# Nanobody variants against an orphan protein

The target was an orphan protein, possibly one domain of it: MKKLSKVQLKQQTLVLNVADALEEQARAEIPGMLQCWFDVEYHLFPGSLLLCFQFENDQALKAAEPQLLKWQKRLSAAMVKKGVILKDMRKHLTFTLKGPED

The starting binder was a 124-residue nanobody: EVQVVESGGGLVQPGGSLRLSCAASGFTYGDVRISFAWYRQAPGNQHERVAIITSGDGTYYRDSVKGRFTISRDNAKNTGYLQMNSLKSEDTAVYYCATVILPLGFFNPRKKYWGQGTQVTVSS

A model of the two together, with the target as the first chain:
């Protein structure tokens, strides 16, 4: 496995903290939300960042879909607090049934 | 090589309790983020997800076990637990632990690992 640079490690730590906070909020507010995981190419940070809210089943995912933009806005706001601007917030958070290895 | 080993299954009467353990070991990495999920499969049925504990200590339970089962973890031992109380005959199944491991300080090479399962039998 390739090691992250010191800068990339700081970016990973930043994303982990944001993802953990959003996961906690989403677990409290959205029925059937199981976990938040993410994918990123750190040399293309932040444009490559994608957070995924994983849902228990399709019914829960569909019920949550009207809230998607709200959570994309929450991600964008959390990243701004960390000094990171997402040009198109809609590209960086999605709802899925897939786990992190699917 | 990473290994995931379940233990703690057995035969109990209805109303009894069992505690399942899921020990994850064999990491060649430094720090890791680990989540634990418990699945079960009864004969003739599909696997069903019973409980999850996230790397951030968030927990989720299937409705049929909520209030009776408690998932937890010991980060120092990289071990997840499922405390099963008020057991019912419908809880009879092979229980599987699934772990998702993210090595910190490396590019995202997340891996999911399954144990071999531990039998839980609830019978009068």

Numbering is sequential along each chain, not by an antibody scheme. The site spanned the target's N-terminal loop (M1 to L4), helical residues including Q12, L16, D20 and R27, strand residues including L34, W37 and F38, and loops around E56 and P100. Nothing was tested in the laboratory: all structures and effects on binding were computed. Each mutant was compared with the parent sequence, meaning the best design up to that point.

(1) L102Q with P103T, both in CDR3, ranked worse. In the parent sequence, L102 had grazed target L16 and P103 had rested against target M1. Polar side chains may have suited these nonpolar neighbours poorly, but the mutant could not be placed reliably on the target, and neither substitution was tested alone.

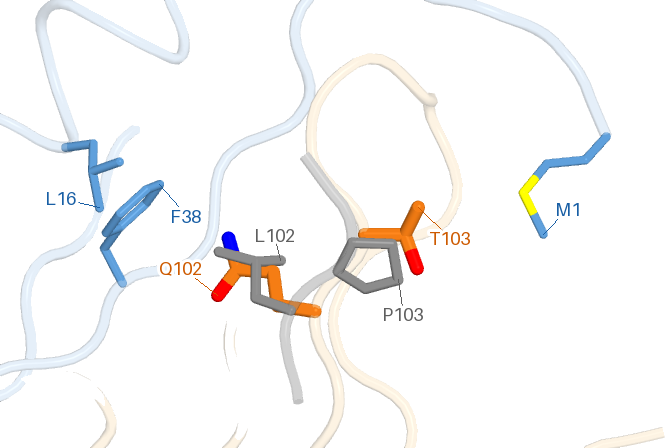
L102Q and P103T near target M1, L16 and F38, with old side chains in gray, new ones in orange and target residues in blue. These views use one predicted model apiece and draw its polar contacts as dashes; the description keeps to bonds found in a majority of the models.

(2) R110I in CDR3 ranked worse. Arginine had lain against target W37 and P100 and hydrogen-bonded to the backbone of target F38. The mutant's placement was uncertain; a shorter, β-branched side chain may have been the wrong shape to reach this patch.

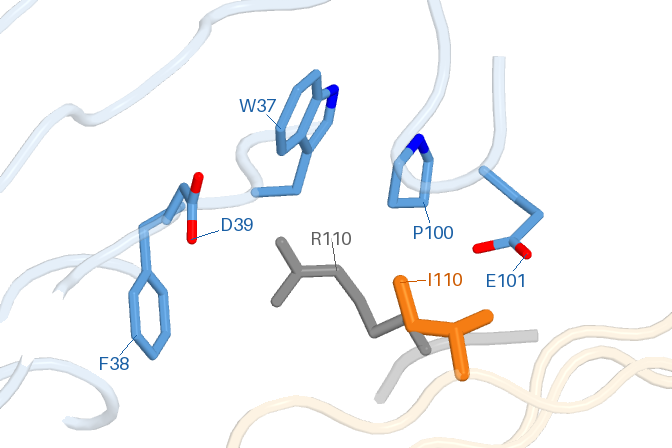
R110I beside target W37, F38 and P100.

(3) Pairing T54Y in CDR2 with F106Y in CDR3 gave a worse rank. T54 had hydrogen-bonded to target E23 and touched Q35, while F106 had sat against target M1 and K3. Both substitutions added bulk, especially the first, but without a dependable model of the complex, crowding remained a guess.

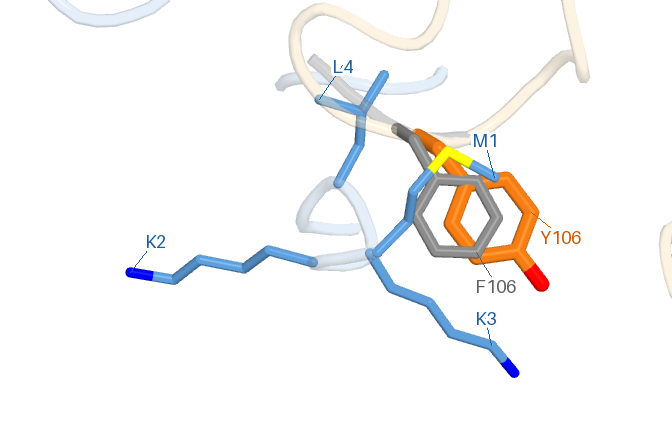
F106Y beside target residues M1 to L4.

(4) Y60S in CDR2 ranked better and entered the parent sequence. Tyrosine had packed against and hydrogen-bonded to target R27, M33 and L34. Serine exchanged all of this for a hydrogen bond to target E56. The lost contacts made the gain hard to explain, though a small polar side chain may have let CDR2 settle more comfortably.

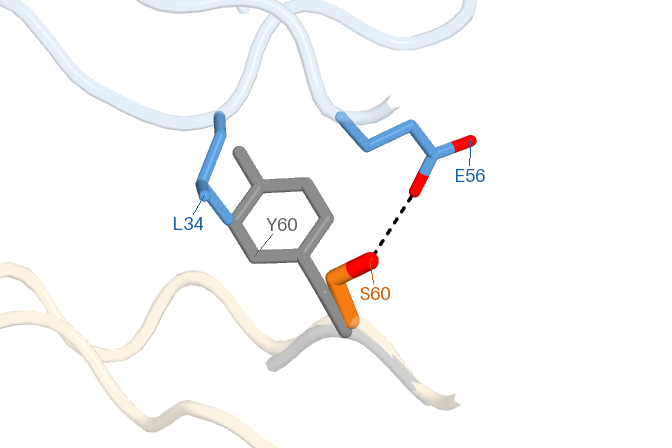
Y60S near target L34 and E56, with the old binder laid onto the new pose.

(5) R33Y in CDR1 with V100I in CDR3 ranked far worse. R33 had formed a salt bridge with target D20, and V100 had touched target P100 and E101. No reliable pose emerged. Tyrosine cannot supply the charge that D20 pairs with, which was a plausible cause, though not an isolated one.

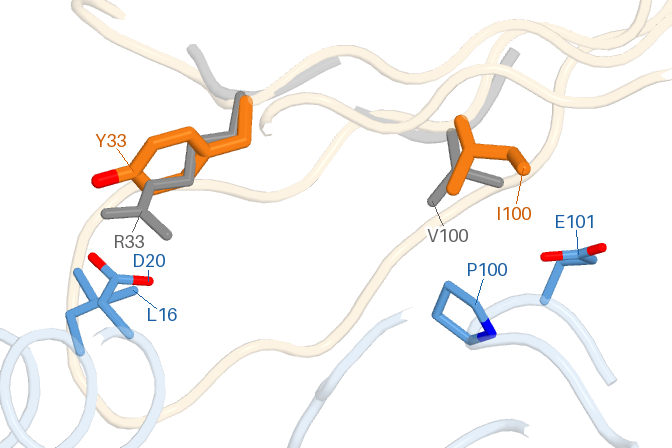
R33Y and V100I near target L16, D20, P100 and E101, with the mutant laid onto the earlier design's pose.

(6) The mutant carrying G56P in CDR2 and F107Y in CDR3 ranked far worse. The G56 backbone had hydrogen-bonded to target R27. F107 had paired backbone to backbone with target K2, its ring among target K2, L4, Q8 and Y42. Proline may have distorted CDR2, or the added hydroxyl may have fitted poorly; the modelled complex was too uncertain to tell.

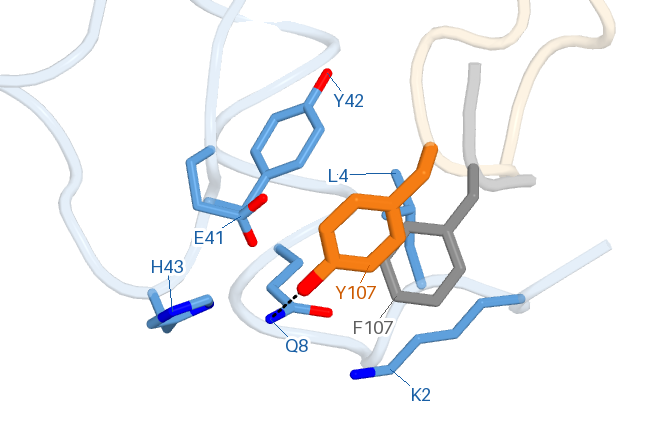
F107Y among target K2, L4, Q8 and Y42.

(7) R110M in CDR3 left the rank about the same and was not kept. In this parent sequence arginine packed only against target P100, and methionine did likewise, while the backbone of binder D57 gained a hydrogen bond to target R27. Position 110 therefore seemed to need reach and packing more than charge.

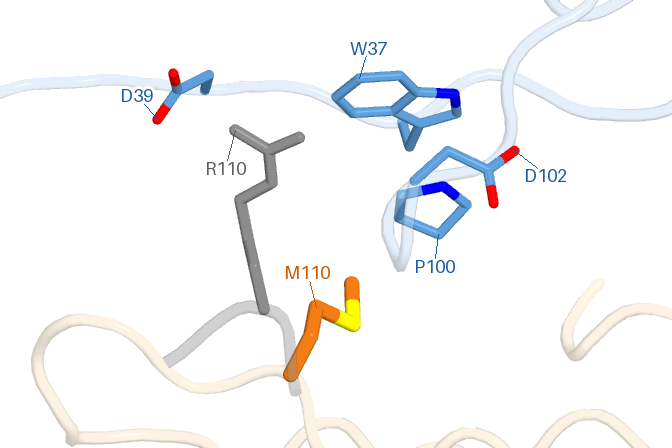
R110M near target W37, D39 and P100.

(8) S60V in CDR2 with F107V in CDR3 ranked far worse. V60 touched target L34 and E56 but lacked serine's hydrogen bond to E56. V107 kept the backbone bond to target K2 and the packing on K2 and L4, but fell short of target Q8 and Y42. Either loss could have mattered on this evidence.

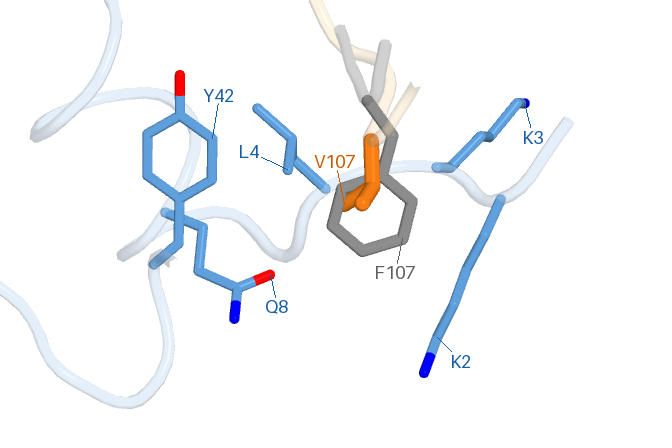
F107V with target K2, L4, Q8 and Y42.

(9) F107V with R110W, both in CDR3, ranked far better, and both were carried forward. V107 made the same contacts as in mutant 8. W110 extended the packing from target P100 to W37 and F38 and hydrogen-bonded to the F38 backbone. Binder L102 also reached target F38, and the D57 backbone bonded to target R27. The broad indole plausibly suited this aromatic patch, although it was never tested alone. The result also cast suspicion on S60V in mutant 8.

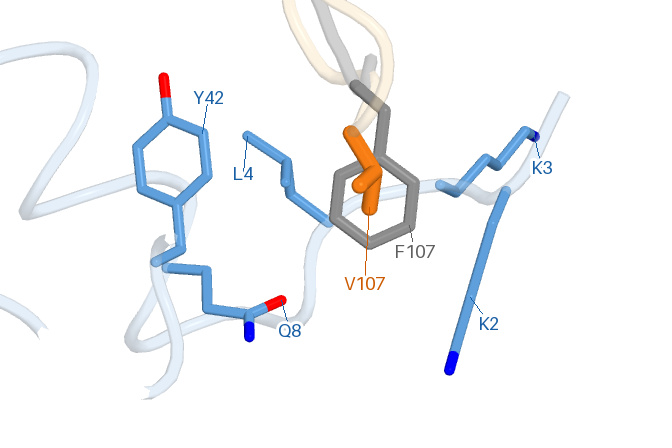
F107V beside target K2, K3, L4, Q8 and Y42.

(10) Together, G56D in CDR2 and G105L in CDR3 ranked far worse. Both glycines had made backbone hydrogen bonds, G56 to target R27 and G105 to target L4 and Q12. The mutant had no trustworthy pose. Glycine permits close approaches and unusual backbone angles, which either site may have required.

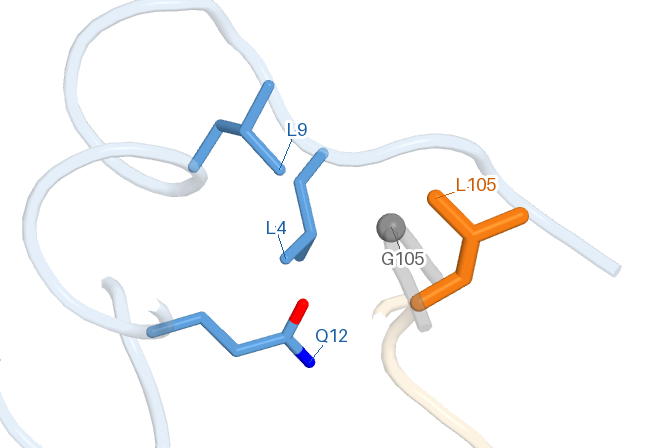
G105L near target L4, L9 and Q12, with the mutant laid onto the earlier design's pose.

(11) F106L with V107P in CDR3 ranked worse. L106 still lay against target M1 and K3 and added a backbone bond to target Q12. P107, having no amide hydrogen, lost the backbone bond to target K2 and touched only L4. Binder Y29 and P103 also came away from target M1. The broken backbone pairing was the likeliest cause.

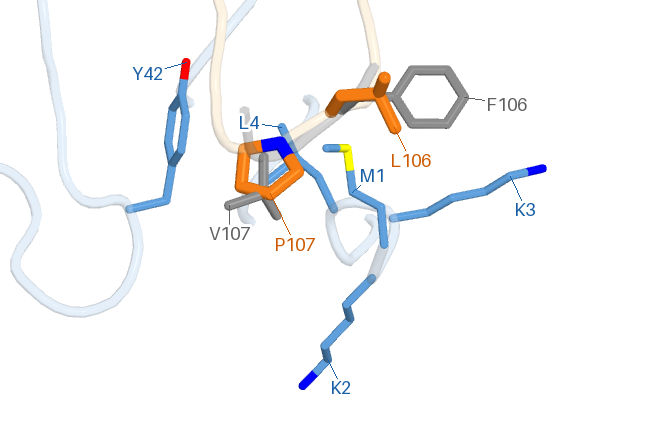
F106L and V107P beside target M1 to L4 and Y42.

(12) F106L alone ranked about level with the parent sequence and was not retained. Leucine preserved the CDR3 packing on target M1 and K3, although binder P103 lost target M1 and W110 lost its packing on target F38. The ring appeared dispensable, which pointed to V107P as the liability in mutant 11.

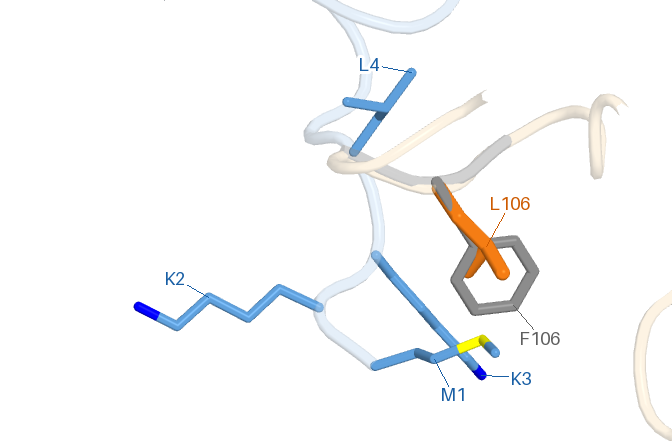
F106L beside target M1, K2, K3 and L4.

(13) L104P with K111G in CDR3 ranked far worse. L104 had brushed target Q12 and L16, whereas proline brushed only Q12, and glycine gave up the contact of K111 with target M1. Binder L102 left target F38, while the F106 backbone gained a bond to target Q12. These modest changes hardly explained so large a drop; altered loop shape or flexibility may have contributed.

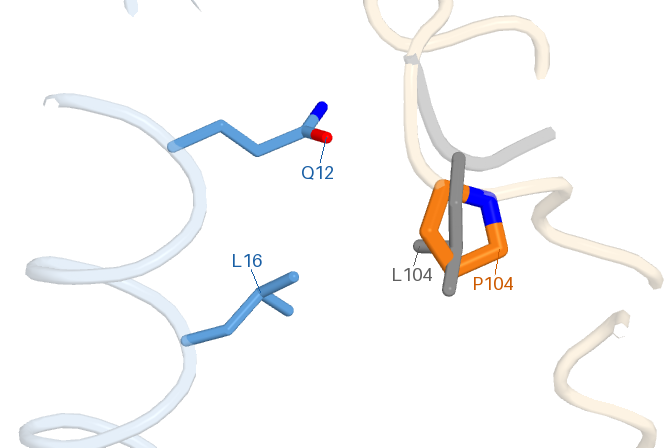
L104P near target Q12 and L16.

(14) T59V in CDR2 with P103R in CDR3 ranked better, and this mutant became the parent sequence. Position 59 only skimmed target L34 and E56 before and after, and R103 gave up target M1 without finding a stable partner. Elsewhere, binder R33 and L102 gained packing on target L16, and framework R49 bonded to the backbone of target E56, while Y29 lost target M1 and L102 lost target F38. The benefit was probably indirect and could not be assigned to either substitution.

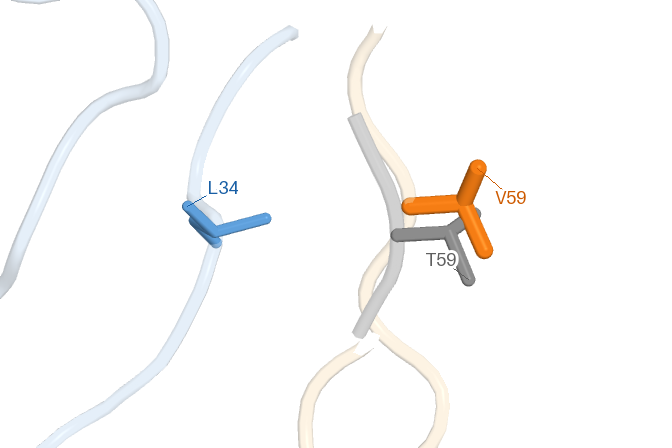
T59V beside target L34.

(15) R33A in CDR1 with S60M in CDR2 ranked far worse. Alanine lost both the salt bridge to target D20 and the packing on target L16. Methionine still touched target E56 but no longer hydrogen-bonded to it. Binder R49, D57 and K112 also lost contacts, though R103 reached target M1. As in mutants 5 and 8, the drop accompanied removal of a polar partner for an acidic target residue.

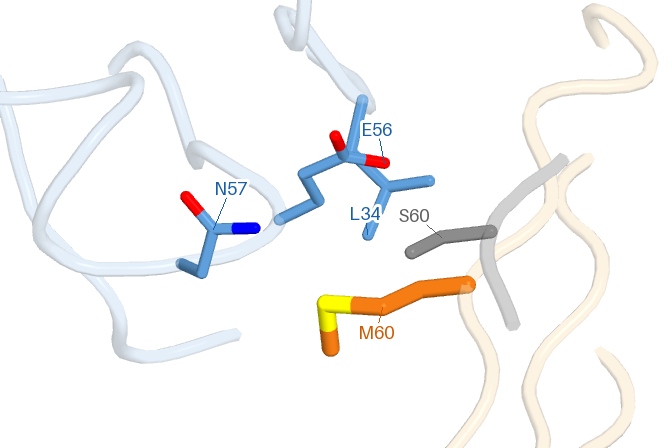
S60M near target L34, E56 and N57.

(16) D57G in CDR2 with F106L in CDR3 made little difference to the rank, and neither was kept. G57 retained the backbone bond to target R27, and L106 retained the contacts with target M1, K3 and Q12. Those interactions apparently did not depend on the aspartate side chain or the aromatic ring.

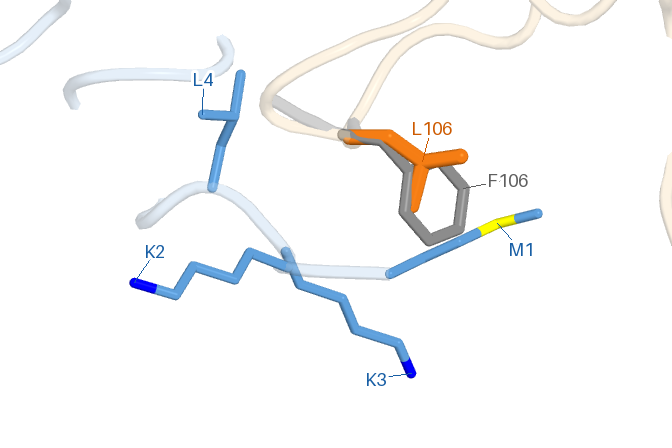
F106L alongside target residues M1 to L4.

(17) I52D in CDR2 ranked far worse. Isoleucine had packed against target L34, whereas aspartate formed a salt bridge with target R27. Binder T54 shifted from target L34 and Q35 to R27, R49 traded its bond to target E56 for contact with L34, and K111 gained a salt bridge to target E101. The new charge pairs apparently could not make up for the disturbed hydrophobic packing.

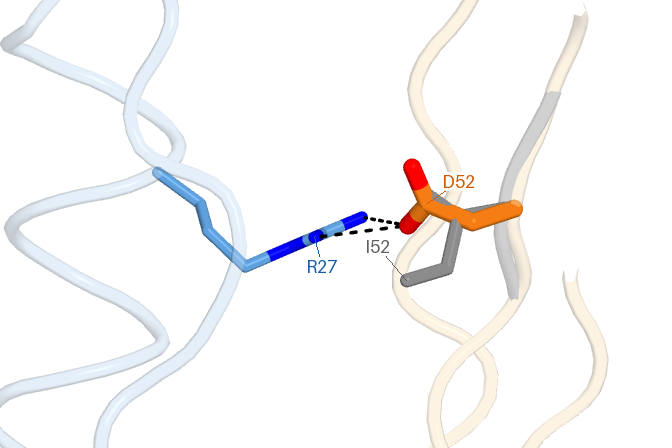
I52D near target R27, with the old binder laid onto the new pose.

(18) V100L in CDR3 ranked about the same and was not adopted. Leucine turned a glancing contact with target P100 into real packing, suggesting that extra nonpolar contact here was tolerated but worth little.

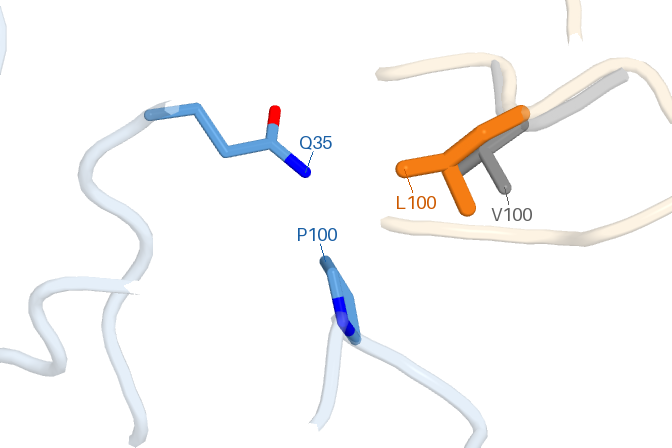
V100L near target Q35 and P100.

The best design overall was mutant 14, carrying T59V, Y60S, P103R, F107V and R110W. It ranked far better than the start, and its interface was predicted with confidence.

Its sequence was: EVQVVESGGGLVQPGGSLRLSCAASGFTYGDVRISFAWYRQAPGNQHERVAIITSGDGVSYRDSVKGRFTISRDNAKNTGYLQMNSLKSEDTAVYYCATVILRLGFVNPWKKYWGQGTQVTVSS

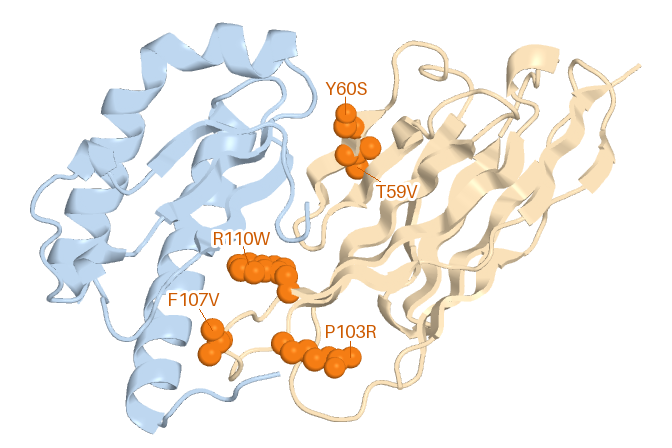
The whole final complex, with the target in pale blue, the binder in pale orange and side chains that differ from the start as orange spheres.

The predictions favored a CDR3 whose backbone paired with the target's N-terminal loop, with glycine at 105, phenylalanine or leucine at 106, and a residue with a free amide hydrogen, such as valine, at 107. Alongside that valine, they favored tryptophan at 110, spread over target W37, F38 and P100. Outside CDR3 they favored arginine at 33 opposite target D20, a hydrophobic side chain at 52 against target L34, glycine at 56 near target R27, and a small hydrogen-bond donor at 60 for target E56. Binder positions 57 and 100 showed some latitude.

The clearest things to avoid were aspartate at 52 and isoleucine at 110, each unfavorable alone, followed by proline at 107. Paired substitutions argued less directly against removing R33, replacing G56 or G105, making position 60 nonpolar, or combining proline at 104 with glycine at 111. Added contacts, even salt bridges, did not by themselves improve predicted binding.